Student: The target is a DUF892 family protein from a Gammaproteobacteria bacterium, with the sequence: MMATDTSQQYLLDAYLGEIRGEATFRLLAETLPERADDLHMLAEVERLTAAYLSDYLLSPVSTEAEAACRAAAKRRVTAMSIDSWAALLEEVTPIVQAALEKFKVAEAQAPRELRHVYQAFTAHELVLADYLRLEQDGKGGAHLLENYIERVAPRTS

The starting minibinder is: SRRRRRRSRKVRSYLRMFEVFLEEAREEARSVGNEEERERVIFSNHSFLLWFFFAAILRLLRSGDGDGDDDVAELVALLLFFLFV

Computed backbone of the complex, before any changes:
């Protein structure tokens, strides 16, 4: 019997963060339709990661909690005031970098039986960070998202 | 100048996001009934905010032409205030 309260709270927070992240990227795709393909893939990465995490939650997540995450995403997008791809990359990069450090700290303290789950969660955020870096360098990062989606999606069928 | 106005807009944008993240952190802490888990959530959100400020400061420093000192000083002051409180 693991220390389920601490790990369950982390996994719940991670799951809800992915729901919020998926909603954020879908709203940004409406704001920047010229980049909608990439933004929909970013949303899909978040959706698939949430689905993976849900297998490790002991209690079902309420529809009210998920609705609150979607409302929070709308507040985030409104605060960003994005009017260009460059502005989006500037706004999202520090968020992803801060989240990555938070996830690394949690991974270092992960229960042994859940270490692979925490590692997989940190790894998905590294995919986002690498994508953003390539986009900022003008090199294109969509292949990183496609590779992640293909790797995760076949397991759901 | 145009550069100072543009950097002030970046600082305002980061401050808007900081306020959103603070509110989210407060809501999350209120939703956790277990005191030990609430303390962990508060610590985790504090660490996220510190890293967010570090990341924002580093991006402002990379844009430097020498006039970025006011924007960096403002964010550093907020970081120190956050650490003090």
């Amino acid at each position: 019997m693991m220390a389920t309260d601490t790990s369950q709270q982390y996994l719940l927070d991670a799951y809800l963060g992915e729901i919020r992240g998926e909603a954020t990227f879908r709203l940004l795709a409406e704001t920047l339709p010229e980049r909608a393909d990439d933004l929909h893939m970013l949303a899909e990465v978040e959706r698939l990661t949430a689905a993976y995490l849900s297998d490790y939650l002991l209690s079902p997540v309420s529809t009210e909690a998920e609705a609150a995450c979607r409302a929070a995403a709308k507040r985030r997008v409104t605060a960003m005031s994005i009017d260009s791809w460059a502005a989006l990359l500037e706004e999202v990069t520090p968020i992803v970098q801060a989240a990555l450090e938070k996830f690394k700290v949690a991974e270092a303290q992960a229960p042994r039986e859940l270490r692979h789950v925490y590692q997989a969660f940190t790894a998905h955020e590294l995919v986002l960070a690498d994508y953003l870096r390539l986009e900022q360098d003008g090199k294109g990062g969509a292949h990183l998202l496609e590779n992640y989606i293909e790797r995760v999606a076949p397991r759901t069928s | 100048s145009r550069r100072r106005r543009r950097r002030s807009r970046k600082v305002r944008s980061y401050l808007r996001m900081f306020e959103v993240f603070l509110e989210e952190a407060r809501e999350e802490a209120r939703s956790v009934g277990n005191e030990e888990e609430r303390e962990r959530v508060i610590f985790s959100n504090h660490s996220f905010l510190l890293w967010f400020f570090f990341a924002a400061i580093l991006r402002l420093l990379r844009s430097g032409d020498g006039d970025g000192d006011d924007d960096v000083a403002e964010l550093v002051a907020l970081l120190l205030f956050f650490l003090f409180v």

Tutor: Every structure and outcome here reflects a computed prediction of the interface, not a laboratory measurement.

Student: What does Asn34→Phe do to the binder?

Tutor: Asn34 sits in a loop and has no lasting contact with the target. The mutant is a far poorer predicted binder, so the starting design remains the incumbent, our best so far. The mutant cannot be placed reliably on the target. Lost contacts don't explain this, though the loop may need the backbone shapes that asparagine readily adopts.

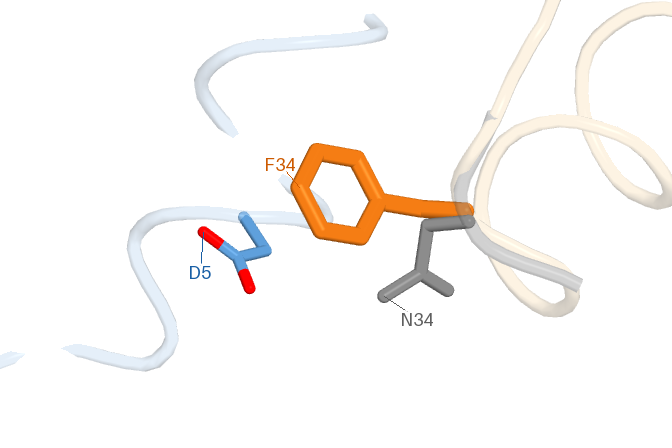
Asn34→Phe is overlaid on the earlier pose near target Asp5, with the old side chain gray, the new one orange and the target blue. In every panel, a dashed line is a polar contact in that particular model; the description keeps to bonds found in a majority of the models.

Student: What about Met17→Leu?

Tutor: Met17, in the binder's first helix, rests against target Arg76, Ala79 and Met80. Predicted affinity rises, and this mutant becomes the incumbent. Leucine keeps the same neighbors, while binder Tyr14 gains a hydrogen bond to the backbone of target Glu90 and binder Arg59 loses touch with target Pro94. Leucine is less flexible than methionine, so it may fill the same hydrophobic space at a lower cost in freedom of movement.

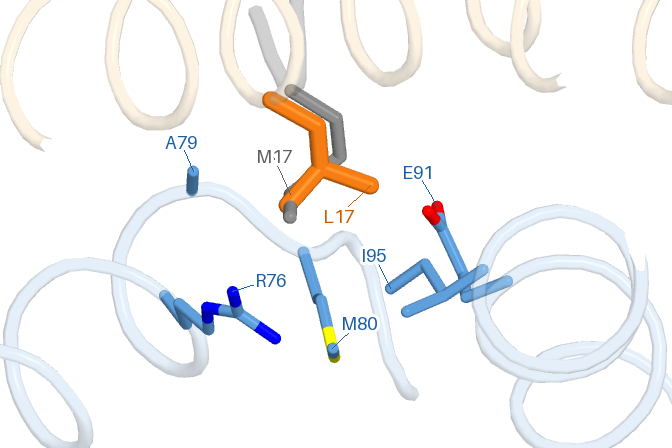
Met17→Leu is shown with target Arg76, Ala79, Met80, Glu91 and Ile95.

Student: How does Tyr14→Asn + Trp51→Gln fare?

Tutor: Besides that backbone hydrogen bond, Tyr14 lies against target Pro94. Trp51, in the binder's second helix, covers target Ala98 and Glu101. Predicted affinity falls steeply, and both edits are dropped. No dependable binding arrangement emerges. Smaller polar side chains probably cannot replace the broad aromatic surfaces, but neither edit can be blamed individually.

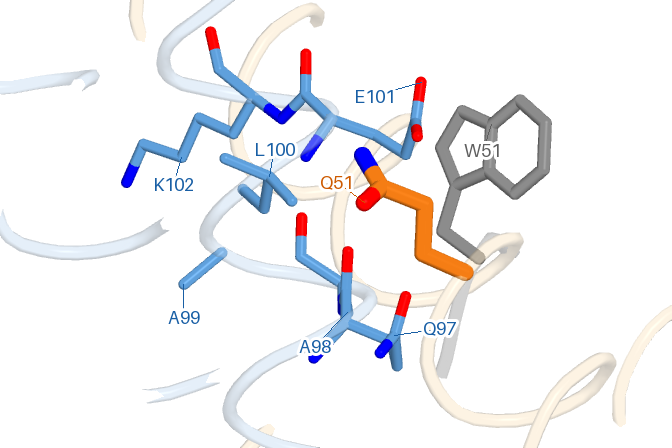
Trp51→Gln is overlaid on the earlier pose beside target Gln97, Ala98, Glu101 and Lys102.

Student: And Glu36→Asp + Phe48→His?

Tutor: Both are in the second helix, where Glu36 has no regular target partner and Phe48 sits against target Ala98 and Ala99. This is a much poorer predicted binder, and the incumbent stays. The binder docks differently, with His48 against target Arg20 and Arg76 and hydrogen-bonded to the latter. A polar ring may suit the alanine patch badly, and aspartate may weaken the helix; their effects aren't separated.

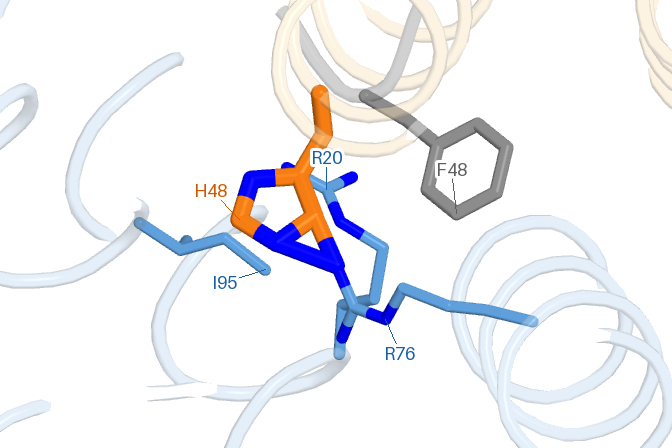
Phe48→His is shown with target Arg20, Arg76 and Ile95, with the earlier binder overlaid on the mutant's pose.

Student: What happens with Glu37→Arg?

Tutor: Glu37, in the second helix, only grazes target Asp5, Thr6 and Gln9. Predicted affinity is lower, so glutamate stays. Yet the arginine lies against target Asp5 and Gln9, forming a salt bridge with the first and a hydrogen bond with the second. Those contacts don't explain the decline, a reminder that attractive local chemistry need not improve the whole design.

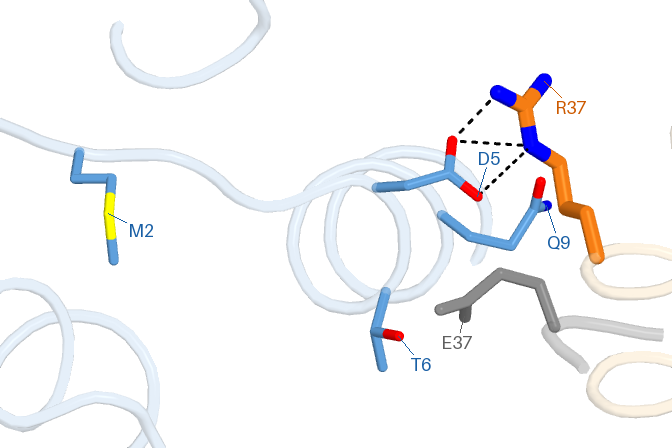
Glu37→Arg is shown with target Met2, Asp5, Thr6 and Gln9.

Student: What comes of Lys10→Trp + Phe21→Leu?

Tutor: In the first helix, Lys10 brushes target Glu90, and Phe21 contacts target Arg76 and Ile95. Predicted affinity falls, and neither edit is kept. Trp10 merely skims target Glu91, while Leu21 retains target Arg76 but no longer reaches Ile95. Elsewhere, binder Glu24 gains a salt bridge to target Arg20 and packing against Arg76, and binder Arg16 loses its packing against target Ala79. The missing hydrophobic contact with Ile95 is a plausible cause, though the tryptophan could contribute.

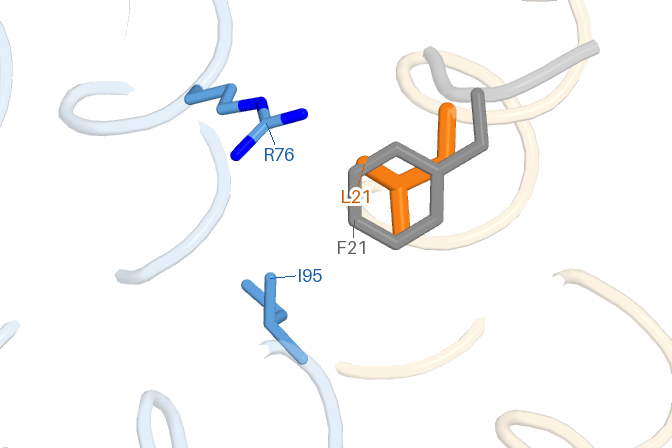
Phe21→Leu is shown with target Arg76 and Ile95.

Student: How about Glu24→Asp + Ser44→Asp?

Tutor: Glu24, in the first helix, forms a salt bridge with target Arg76, and Ser44, in the second, just reaches target Lys102. The pair makes a poorer predicted binder and is set aside. Asp24 bridges to target Arg75 and Arg76, but binder Glu27 loses its own bridge to Arg75. Asp44 lands near the negative charge of target Asp13, while binder Arg40 trades packing against target Thr6 for a salt bridge to Asp13. Repulsion at position 44 may be the trouble, although the rearranged salt bridges could matter too.

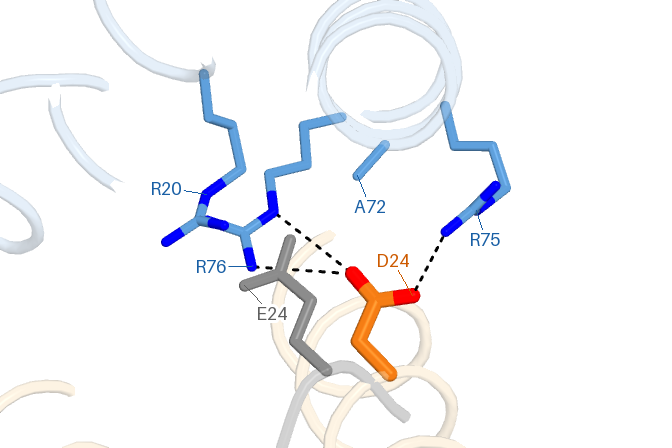
Glu24→Asp is shown with target Arg20, Ala72, Arg75 and Arg76.

Student: What does Val32→Ile do?

Tutor: Val32 is a loop residue without a persistent target contact. Predicted affinity is far lower, leaving the incumbent in place. The binder shifts to another pose, in which Ile32 meets target Ala65. The contacts offer no clear reason why so small an edit has so large an effect.

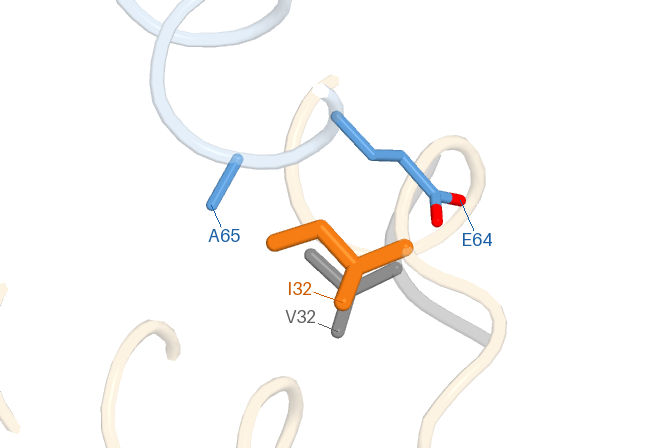
Val32→Ile is shown with target Glu64 and Ala65, with the earlier binder overlaid on the mutant's pose.

Student: And Lys10→Glu?

Tutor: Lys10 has only its glancing contact with target Glu90. Reversing the charge lowers predicted affinity, so lysine is retained. The binder sits differently, and Glu10 finds no stable partner. A negative side chain may be unwelcome near target Glu90 and Glu91.

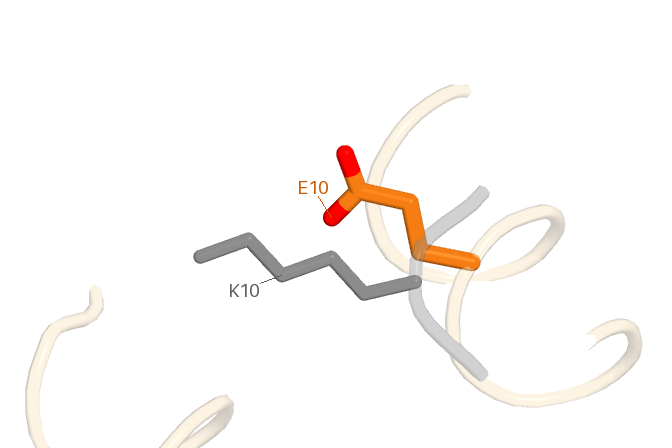
Lys10→Glu is shown with the earlier binder overlaid on the mutant's pose and no target residue close enough to draw.

Student: How does Val20→Phe + Phe21→Leu turn out?

Tutor: These are neighbors in the first helix: Val20 leans on target Arg75 and Arg76, and Phe21 on target Arg76 and Ile95. Predicted affinity falls sharply, and the incumbent stands. The mutant's position on the target is too uncertain to assign contacts. Phenylalanine may crowd position 20 while leucine underfills position 21. Both mutants carrying Leu21 lose ground, but neither isolates it.

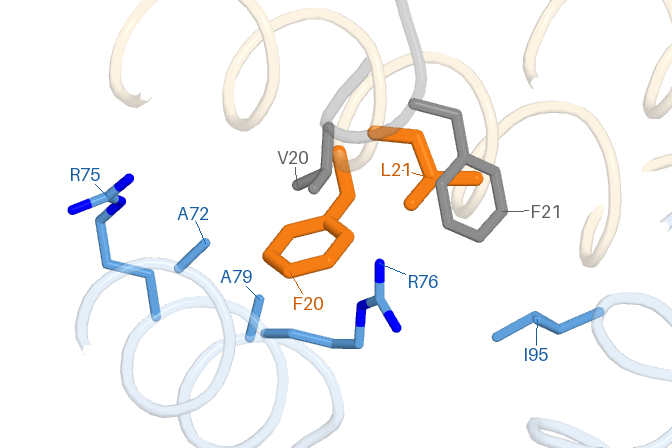
Val20→Phe + Phe21→Leu is shown with target Ala72, Arg75, Arg76, Ala79 and Ile95.

Student: What about Phe48→Tyr?

Tutor: Phe48 is the ring lying over target Ala98 and Ala99. Tyrosine gives a far poorer predicted binder and is not kept. The prediction settles on no trustworthy complex. The only addition is a hydroxyl, which may lack room or a hydrogen-bonding partner among the alanines. A preference for a nonpolar ring would also fit the earlier histidine mutant.

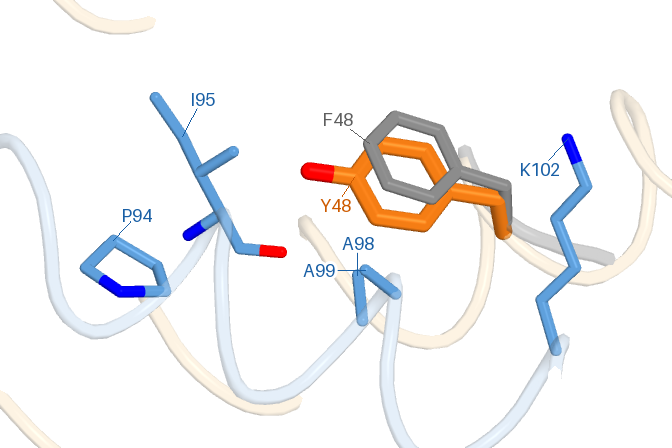
Phe48→Tyr is overlaid on the earlier pose beside target Pro94, Ile95, Ala98, Ala99 and Lys102.

Student: What happens with Ala55→Phe?

Tutor: Ala55, in the second helix, touches target Pro94. The mutant is a better predicted binder, so Phe55 joins Leu17 in the incumbent. The ring keeps Pro94 and extends across target Gln97, Ala98 and Glu101, while binder Arg59 regains its contact with Pro94. It probably helps by covering a stretch of target helix that alanine is too short to reach.

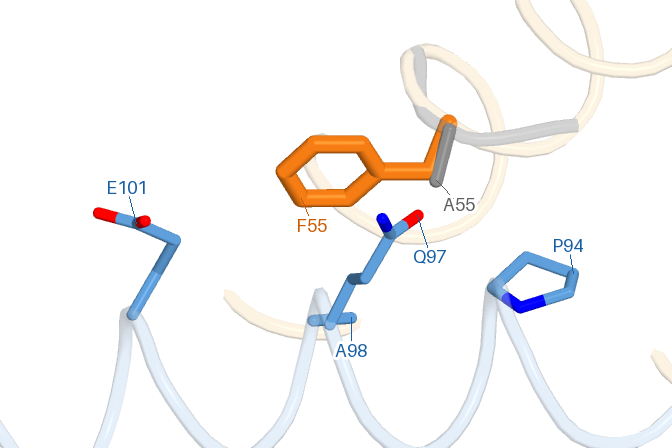
Ala55→Phe is shown with target Pro94, Gln97, Ala98 and Glu101.

Student: And Glu28→Gln + Ser44→Arg?

Tutor: Glu28, in the first helix, has no consistent contact in the incumbent, though it lies near target Asp13 in the starting design. Ser44 lightly touches target Lys102. Predicted affinity is higher, and both edits enter the incumbent. Gln28 hydrogen-bonds to target Asp13, while Arg44 forms a salt bridge with that aspartate and rests against target Tyr10. Elsewhere, binder Leu17 gains packing against target Arg76, while binder Lys10 and Arg40 lose packing against target Glu90 and Thr6, respectively. Better charge matching around Asp13 is the likely benefit, with credit going to the pair.

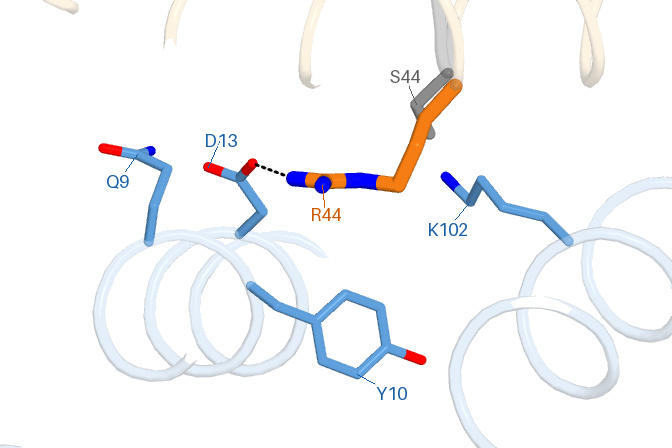
Ser44→Arg is shown with target Gln9, Tyr10, Asp13 and Lys102.

Student: What does Gly33→Ser do?

Tutor: Gly33 lies in the loop and makes no sustained target contact. Predicted affinity is about the same, so the incumbent keeps glycine. Serine finds no partner either, and the loop apparently tolerates a small side chain here.

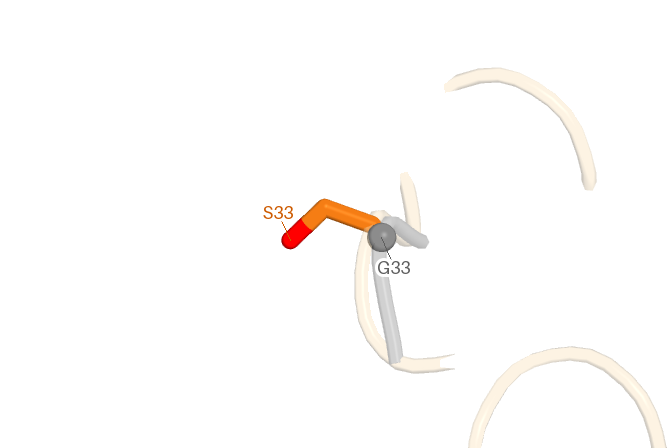
Gly33→Ser is shown with no target residue close enough to draw.

Student: How about Lys10→Arg?

Tutor: In the current incumbent, Lys10 forms a salt bridge with target Glu90. The mutant is a comparable predicted binder, and lysine stays. Arginine bridges to target Glu91, hydrogen-bonds to the backbone of target Ser81 and lies along Ala87, Glu90 and Glu91. Binder Arg59 meanwhile loses contact with target Thr93. Either positive side chain seems to suit this acidic patch, and the extra contacts bring no evident advantage.

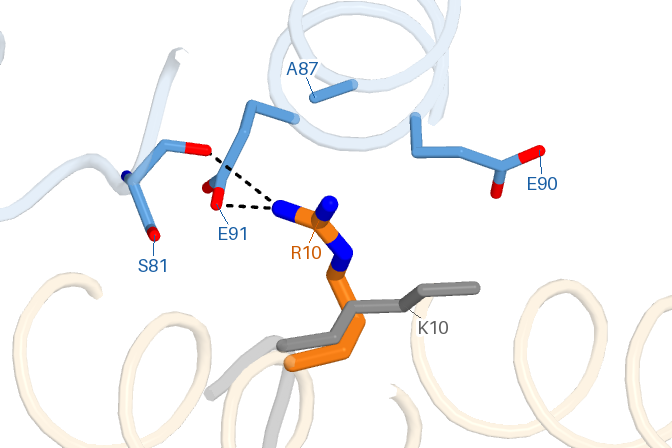
Lys10→Arg is shown with target Ser81, Ala87, Glu90 and Glu91.

Student: What comes of Arg40→Gln?

Tutor: Arg40, in the second helix, hydrogen-bonds to target Thr6. Predicted affinity holds roughly level, and the edit is not adopted. Gln40 rests against Thr6 instead, and binder Glu37 loses its hydrogen bond to that residue. Binder Val32 and Arg44 gain contacts with target Gln9 and Lys102, respectively, so gains and losses may cancel.

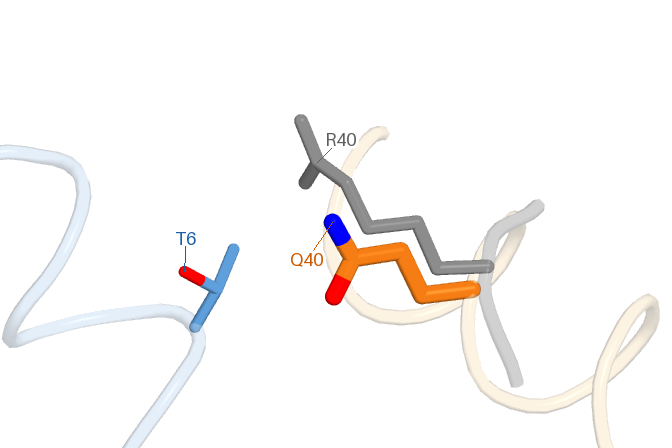
Arg40→Gln is shown with target Thr6.

Student: Which design is best overall?

Tutor: The incumbent carrying Met17→Leu + Glu28→Gln + Ser44→Arg + Ala55→Phe. It is a far better predicted binder than the starting design, and its interface is modelled with confidence. Its sequence is: SRRRRRRSRKVRSYLRLFEVFLEEAREQARSVGNEEERERVIFRNHSFLLWFFFFAILRLLRSGDGDGDDDVAELVALLLFFLFV

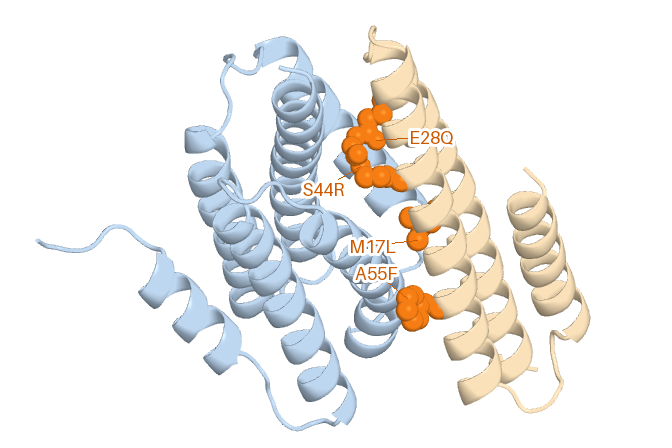
The whole final complex is shown with the target pale blue, the binder pale orange and the side chains that differ from the start as orange spheres.

Student: So what does this target want from a binder?

Tutor: The predictions favor a hydrophobic center spread across two binder helices. On the first, Leu17, Val20 and Phe21 cover the region around target Arg76, Ala79, Met80 and Ile95. On the second, aromatic rings at 48, 51, 52 and 55 cover the target helix from Pro94 to Glu101, helped by Tyr14 from the first.

Around that center, they favor complementary polar groups. Binder Glu24 and Glu27 face the target's arginines, positive side chains at binder positions 10 and 59 meet the patch around target Glu90, and binder Gln28 and Arg44 together engage target Asp13.

They disfavor a polar ring at binder position 48, glutamate at 10 and arginine at 37. Paired edits also caution against shrinking the aromatics at 14, 21 and 51, enlarging position 20 or placing an acid at 44. Even the binder's loop deserves care: serine is tolerated at 33, but isoleucine at 32 or phenylalanine at 34 sharply lowers predicted affinity.